# Nanobody variants against an ArsR family transcriptional regulator

The target is an ArsR family transcriptional regulator from Hyphomicrobiales.

Target sequence: MNFEEFSARDARLIMLKGLAREVDGALNETLLTALLRTFGHNRSRDYVRTQIRKLEELGAVTVTEAGSVLIASITRAGVDHVERRSVIEGVDRPSPGA

Starting nanobody, numbered sequentially along the chain: EVQLVESGGGLVKPGGSLRLSCAASGFTIFKSITAWFRQAPGKEREFVSAITVLGNIYYVDSVKGRFTISRDNAKNSLYLQMNSLRAEDTAVYYCAAFTTSPDESGRIDYWGQGTLVTVSS

Here is the predicted structure of the unmutated complex.
């Protein structure tokens, strides 16, 4: 696994964890971009859109388009991954804490 | 000012061990993605190992089981324990950090100046 794929898997985990904390399980691309920034992923909006689409492909989110803005909503599969009940390949695994 | 300073490189025989250190200043290492890279003569810089902000650890396959990355919050430092060294591990090893600008201006990539590891009989 190269560094860029390692980094992308980490970013996808952070996005799912952020979505899972939301009451409605959803965040738009602007909020996801800000979230990723706090975890060392200060990437372009296009990078974030690519990760949102990858999560959709993996079944971890559903995507709604509001004009040109993507809205990601976590699926049950995405929640199960965050809570360590199952594994989604292409997303980093949640750490048990040490 | 952000600085990363590597140490611990040197000459070692095949099968030997070295411990690399990277002292960070100007930022908190636990709030950054931190990594070791290496560059052998005539080759591109390649990824070796990393720790994410969340604490997940990755190794490239060629070093897995031989190298151990760690960090120490009290010393604000990143480490690479290298065991069972081989000639192909000969390279300049770089410490790197990937963090957020305090003023939201973009991702900041910080690199140390490197420490040379030579594995030779």
């Amino acid at each position: 696994m190269n560094f860029e794929e390692f980094s992308a898997r980490d970013a996808r985990l952070i996005m799912l964890k952020g979505l899972a904390r939301e009451v409605d399980g959803a965040l738009n691309e602007t909020l996801l971009t800000a979230l990723l920034r706090t975890f060392g992923h200060n990437r372009s909006r296009d990078y974030v859109r690519t990760q949102i689409r990858k999560l959709e492909e993996l079944g971890a989110v559903t995507v709604t388009e509001a004009g040109s803005v993507l809205i990601a909503s976590i699926t049950r599969a995405g929640v199960d991954h965050v809570e360590r009940r199952s594994v989604i390949e292409g997303v980093d695994r949640p750490s048990p804490g040490a | 000012e952000v600085q990363l300073v590597e140490s611990g490189g040197g000459l070692v025989k095949p099968g030997g061990s070295l411990r690399l250190s990277c002292a960070a200043s100007g930022f908190t290492i636990f709030k950054s993605i931190t990594a070791w890279f290496r560059q052998a003569p005539g080759k591109e810089r390649e990824f070796v190992s990393a720790i994410t902000v969340l604490g997940n650890i990755y190794y490239v396959d060629s070093v897995k089981g031989r190298f151990t990355i760690s960090r120490d919050n009290a010393k604000n430092s990143l480490y690479l324990q290298m065991n069972s060294l081989r000639a192909e591990d000969t390279a300049v090893y770089y410490c790197a950090a990937f963090t957020t600008s305090p003023d939201e201006s973009g991702r900041i990539d910080y690199w140390g100046q490197g420490t040379l590891v030579t594995v030779s009989s």

All structures and binding outcomes here are computed, and none comes from a measurement.

## CDR2 and CDR3 at the target's aromatic residues

For the Tyr58Trp and Glu104Pro variant, predicted affinity stays about level with the starting design. Binder Trp58 still lies against target Met1 and Phe6 but gives up tyrosine's hydrogen bond to target Asp92, which suggests that bond is dispensable. Binder Glu104 only grazes target Arg37, so proline has little to lose. Neither mutation is kept.

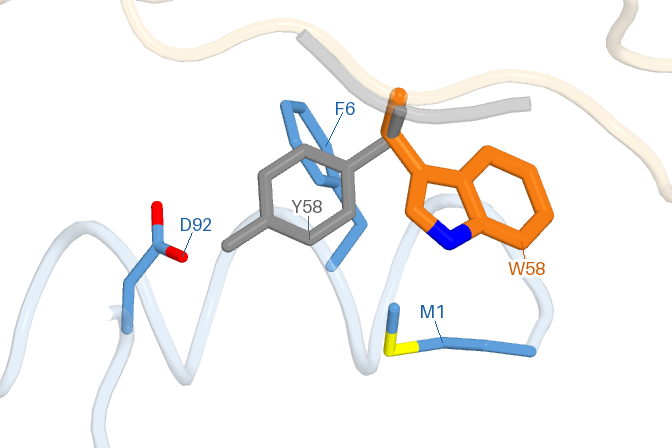
Tyr58Trp beside target Met1, Phe6 and Asp92, with the old side chain gray, the new one orange and target residues blue. Dashes in these pictures mark polar contacts in a single prediction; only those that persist from model to model count as bonds in the text.

Once Leu54Ile, Thr100Ala and Glu104Pro are introduced, the nanobody is predicted to bind neither more tightly nor more weakly. Binder Ile54 keeps target Phe39 but loses Leu13, and the smaller Ala100 only brushes target Asn42. A backbone hydrogen bond from Pro104 to target Arg37 and new packing of binder Ile33 against target Phe3 may compensate. The starting design stays.

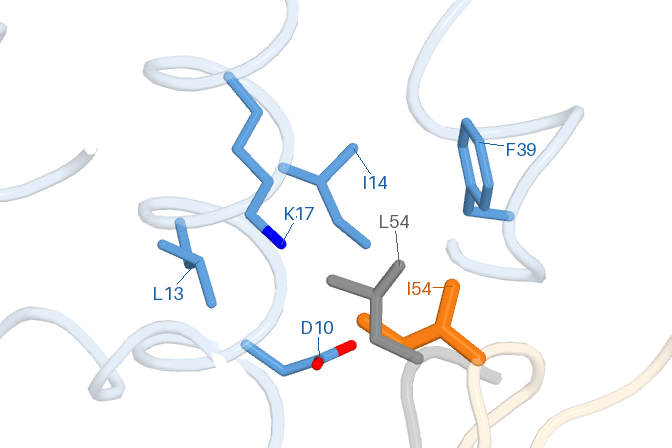
Leu54Ile with target Leu13, Ile14 and Phe39.

Introducing Phe98Glu, Thr100Ala and Ser105Gly is expected to lower binding sharply, and the complex cannot be modelled reliably. Binder Phe98 originally rests against target Phe3, while binder Ser105 has no lasting partner. Putting a charge in place of that aromatic contact is a plausible cost, though the mutations are not separated.

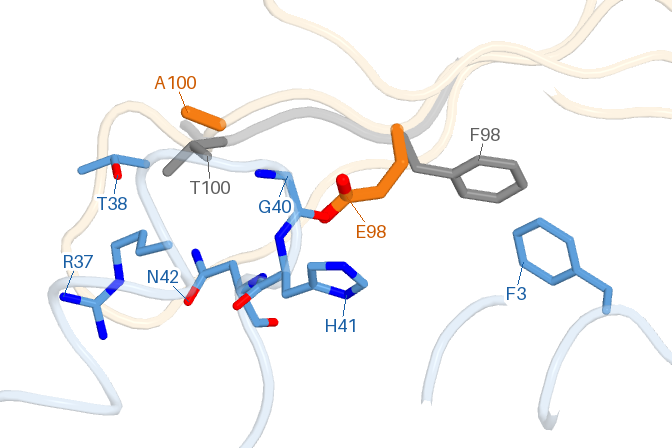
Phe98Glu and Thr100Ala laid onto the earlier design's pose, with target Phe3, Arg37 and Asn42.

Here is the prediction for Leu54Glu, Phe98Leu and Ser105His: binding is far down, with no dependable placement on the target. Glutamate is a poor chemical match for target Leu13 and Phe39, the nonpolar partners of binder Leu54. Leucine at 98 also removes the ring facing target Phe3, and either change could contribute.

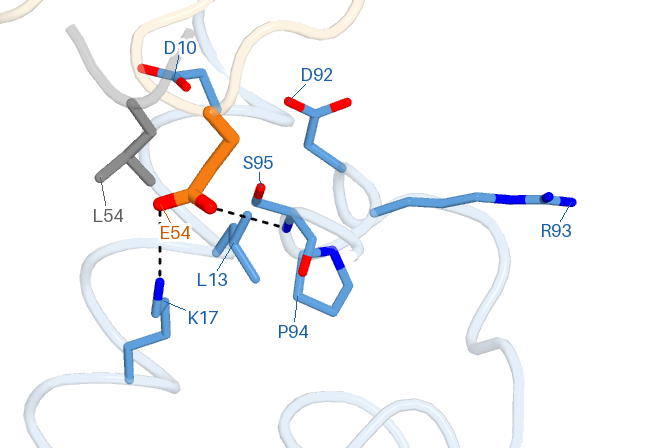
Leu54Glu with target Asp10, Leu13, Lys17 and Asp92.

For the Val53Phe and Tyr58Asn variant, computed affinity falls steeply from the starting design, and the binding geometry is uncertain. Phenylalanine may be too bulky where binder Val53 meets target Phe39. Asparagine offers much less surface than tyrosine to cover target Met1 and Phe6.

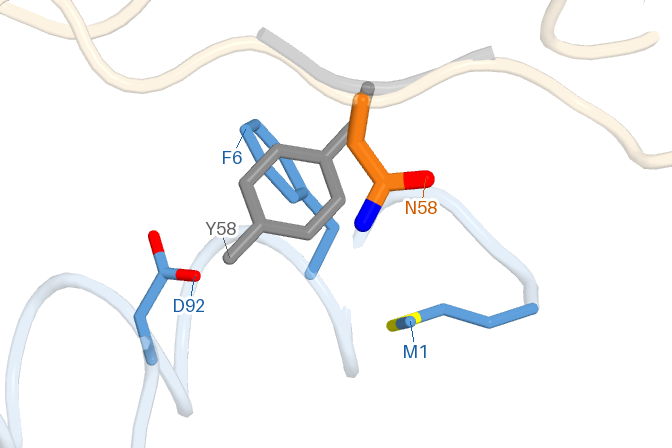
Tyr58Asn with target Met1, Phe6 and Asp92.

Once Ile33Leu, Leu54Phe and Tyr58Phe are introduced, the nanobody becomes a much weaker predicted binder, without a trustworthy pose. All the new side chains are hydrophobic, so shape may matter. Leucine moves the branch point of binder Ile33 beside target Gly40 and His41, and Phe54 adds bulk where leucine meets target Leu13 and Phe39. Binder Phe58 cannot hydrogen-bond to target Asp92, but the Trp58 variant tolerates losing that bond.

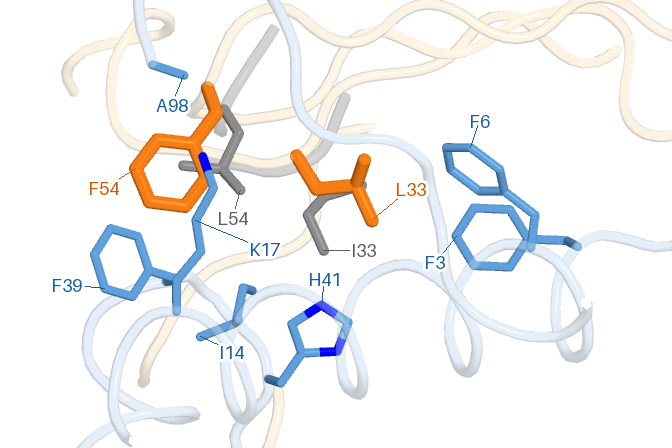
Leu54Phe and Ile33Leu with target Phe3, Ile14, Phe39 and His41.

## CDR3 near target Asn42 and Arg43

Introducing Phe98Tyr and Ser101Glu is predicted to lower binding. Binder Tyr98 retains target Phe3 and adds a hydrogen bond to target Arg43, while position 101 stays at the fringe of target Asn42. Elsewhere, binder Ile33 loses target Gly40 and binder Leu54 loses target Leu13. The lost packing may outweigh the new bond.

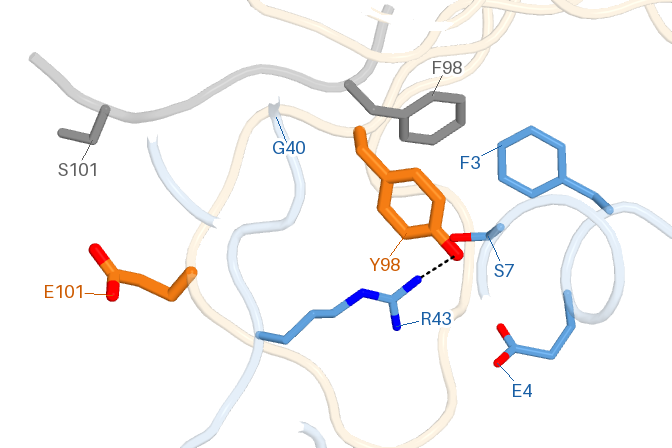
Phe98Tyr and Ser101Glu with target Phe3, Gly40 and Arg43.

The call for Thr100Ala and Ile108Leu is that predicted binding is up, making this the best design so far. Binder Ala100 keeps target Asn42 and releases Arg37, and position 108 has no stable target contact before or after. Binder Ile33 gains target Phe3 and binder Phe47 gains target Asn2. Meanwhile, binder Leu54 loses target Leu13, and binder Asn56 loses its hydrogen bonds to target Asp92 and Arg93.

The nanobody may settle better against the target's N-terminal end, but the contacts do not show which mutation is responsible. Both are carried forward.

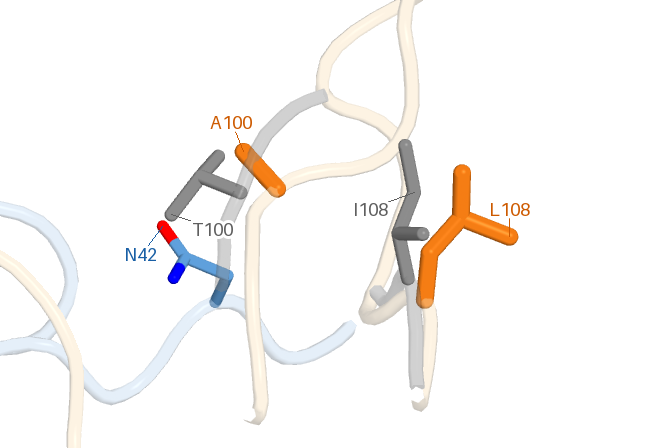
Thr100Ala and Ile108Leu with target Asn42, the old binder laid onto the new pose.

For the Ile33Thr, Phe98Met and Glu104Asp variant, predicted affinity drops far below the best design so far, and no convincing complex emerges. Beforehand, binder Ile33 and Phe98 both touch target Phe3, and binder Glu104 makes a backbone hydrogen bond to target Arg37. A polar threonine and a flexible methionine may enclose the target's ring less well.

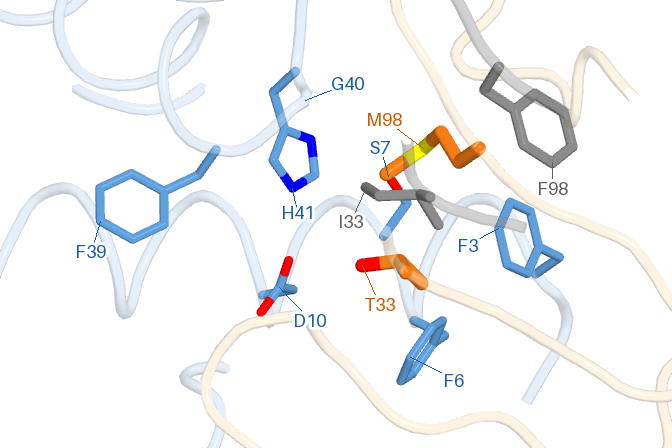
Ile33Thr and Phe98Met with target Phe3, Gly40 and His41.

Once Thr52Lys, Val53Phe and Arg107Thr are introduced, modelled binding becomes much weaker and the pose unreliable. Lysine and phenylalanine may crowd the places where binder Thr52 meets target Phe6 and Asp10 and binder Val53 meets target Phe39. Threonine also cannot reproduce the salt bridge that binder Arg107 makes with target Glu4 in the best design so far.

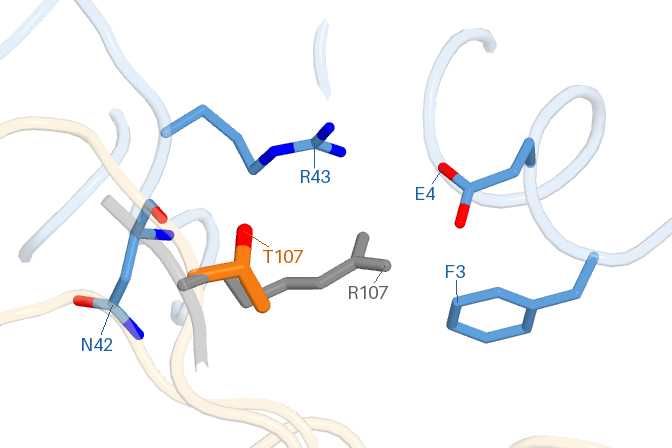
Arg107Thr laid onto the earlier design's pose, with target Glu4, Asn42 and Arg43.

Introducing Lys31Thr and Phe98Glu is expected to reduce binding. Binder Glu98 trades packing against target Phe3 for a salt bridge with target Arg43, while position 31 still only skims target Gly40. Binder Ala100 loses target Asn42, and binder Arg107 loses its bonds to target Glu4 and Asn42. The new charge pair apparently does not repay these losses, even with binder Leu108 now reaching target Phe3.

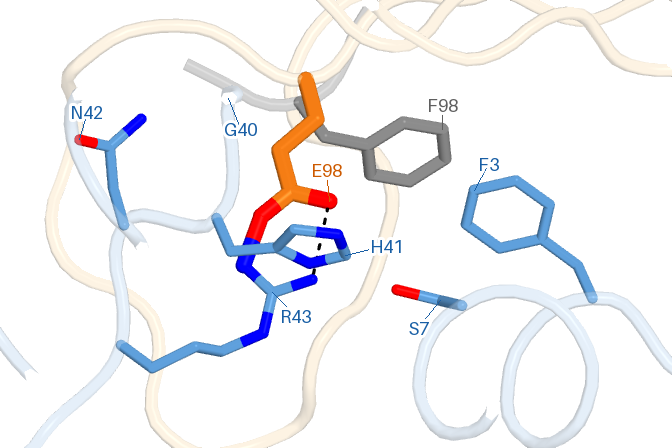
Phe98Glu with target Phe3, Asn42 and Arg43.

Here is the prediction for Val53Ala, Leu54Ile and Phe98Glu: binding is down by a large margin. Binder Ala53 still meets target Phe39, Ile54 adds target Ile14, and CDR2 gains hydrogen bonds to target Asp10 and Asp92. However, Glu98 again leaves target Phe3 for Arg43, the salt bridge to target Glu4 disappears, and binder Phe47 loses target Phe6. Added polar contacts seem a poor substitute for what is lost.

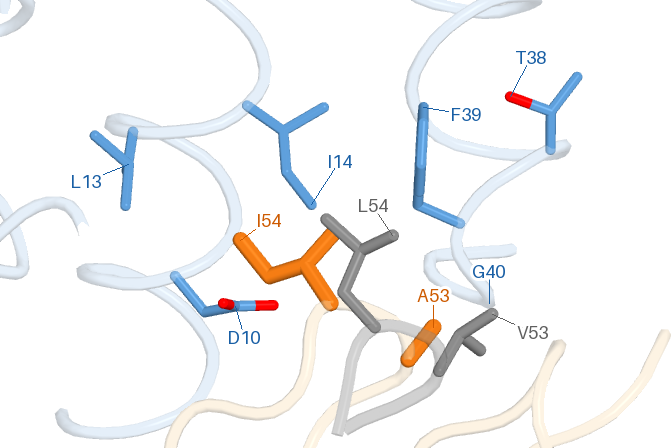
Leu54Ile and Val53Ala with target Asp10, Ile14 and Phe39.

## Around the target's N-terminal helix

For the Tyr58Lys and Arg107Lys variant, computed affinity falls relative to the best design so far. Binder Lys58 still lies along target Met1 and Phe6, but Lys107 holds none of arginine's contacts with target Glu4, Asn42 and Arg43. Binder Phe47 also loses target Asn2 and Phe6. Positive charge alone appears insufficient at 107, where arginine's reach and flat, hydrogen-bonding end may matter.

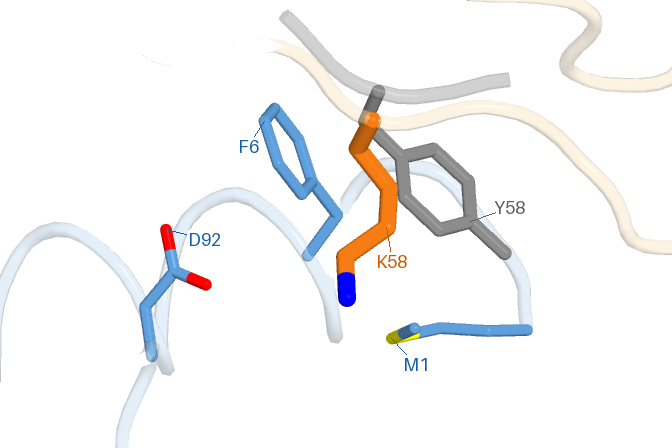
Tyr58Lys with target Met1, Phe6 and Asp92.

Once Thr99Leu, Ala100Thr and Arg107Thr are introduced, the nanobody is predicted to be a weaker binder. Binder position 99 remains marginal, and the restored Thr100 hydrogen-bonds to target Asn42. Thr107, however, has no lasting target contact. Losing arginine's salt bridge to target Glu4 and its backbone bond to target Asn42 may outweigh that gain.

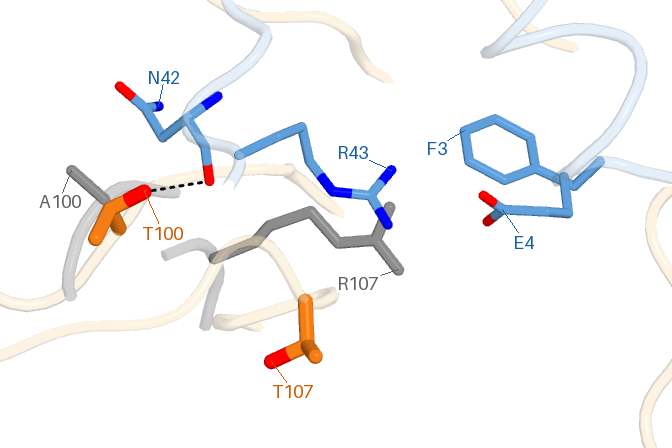
Arg107Thr and Ala100Thr with target Glu4, Asn42 and Arg43.

Introducing Ile33His and Ala50Val is predicted to lower binding greatly, leaving no credible docked arrangement. In the best design so far, binder Ala50 sits against target Phe3 and Phe6, and binder Ile33 against target Phe3, Gly40 and His41. Valine may overfill a tight space, while histidine brings a polar ring to a site that seems to suit isoleucine.

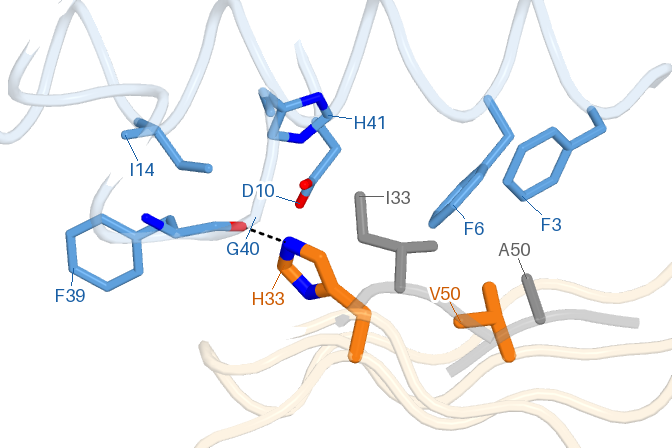
Ile33His and Ala50Val with target Phe3, Phe6, Gly40 and His41.

The call for Leu54Pro, Gly106Ser and Arg107Asn is that computed binding is down. Binder Pro54 keeps target Phe39, but neither Ser106 nor Asn107 engages the target steadily, and binder Ile33 loses target Phe3. Binder Glu104 gains a salt bridge with target Arg37, apparently too little to replace the missing contacts, including those of binder Arg107.

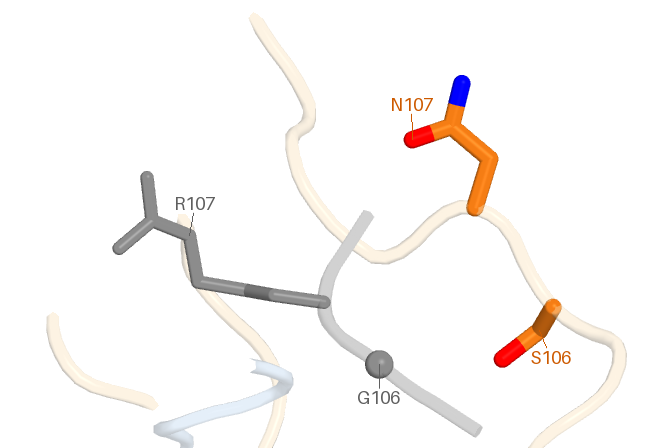
Arg107Asn and Gly106Ser, with the old binder laid onto the new pose and no target residue near enough to draw.

## CDR2 near target Asp10 and Phe39

For the Lys31Thr, Leu54Ile and Asn56Ser variant, predicted affinity rises, and all three mutations join the best design so far. Where binder Leu54 meets only target Phe39, Ile54 also reaches target Asp10 and Ile14. Binder Ser56 exchanges asparagine's hydrogen bond to target Ser95 for bonds to target Asp10 and Asp92, and rests against target Phe6. Binder Thr52 also bonds to target Asp10, although binder Phe47 loses target Phe6. Position 31 stays peripheral.

A short hydroxyl side chain plausibly suits these acidic neighbors. Still, no variant isolates Asn56Ser, and its companions also occur in variants that do not improve.

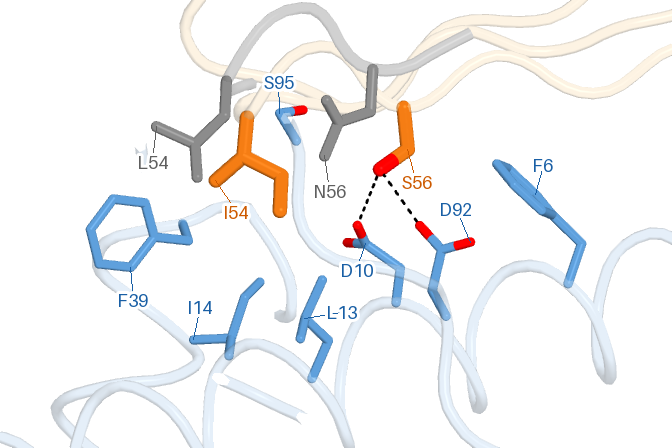
Asn56Ser and Leu54Ile with target Phe6, Asp10, Ile14, Phe39 and Asp92.

Once Val53Ala, Gly106Arg and Asp109Pro are introduced, predicted binding becomes far weaker. Binder Ala53 still touches target Phe39, while Arg106 and Pro109 find no stable partner. Binder Ala50, Ile54 and Ser56 lose their packing against target Phe3, Asp10 and Phe6, respectively. Replacing glycine and adding proline could reshape CDR3, but the contacts do not fully explain so large a drop.

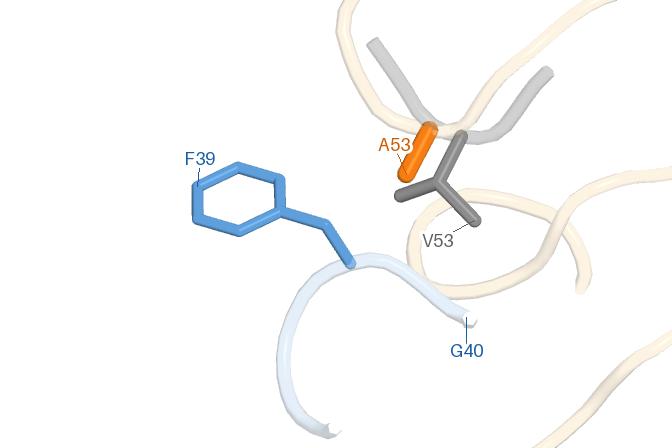
Val53Ala with target Phe39 and Gly40.

## The whole interface

The best design overall carries Lys31Thr, Leu54Ile, Asn56Ser, Thr100Ala and Ile108Leu. It is predicted to bind far better than the start, and its interface is modelled with confidence.

Final sequence: EVQLVESGGGLVKPGGSLRLSCAASGFTIFTSITAWFRQAPGKEREFVSAITVIGSIYYVDSVKGRFTISRDNAKNSLYLQMNSLRAEDTAVYYCAAFTASPDESGRLDYWGQGTLVTVSS

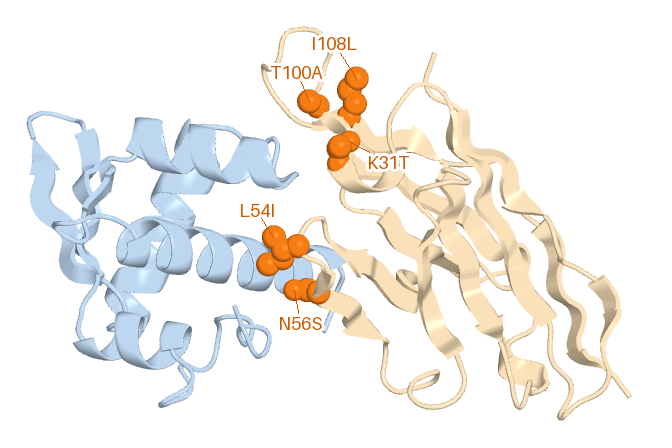
The final complex, with the target pale blue, the binder pale orange and side chains that differ from the start as orange spheres.

Because every variant combines mutations, preferences at single positions are inferences. The predictions favor a close nonpolar fit around target Phe3, supplied by binder Ile33, Phe37, Phe47, Ala50 and Phe98. Binder Tyr58 covers target Met1 and Phe6, with tryptophan also tolerated, and the branched binder residues Val53 and Ile54 cover target Phe39.

Around this core, the predictions favor small hydroxyl side chains at binder 52 and 56 facing target Asp10, with Ser56 also reaching target Asp92. They favor binder Ala100 together with Leu108, and arginine at binder 107 to engage target Glu4 and Asn42.

They argue against replacing binder Ile33, Phe98 or Arg107, even with similar residues, against adding bulk at binder 50 or 52, and against resizing binder Val53. A new hydrogen bond or salt bridge is not expected to help when it comes at the cost of packing around target Phe3.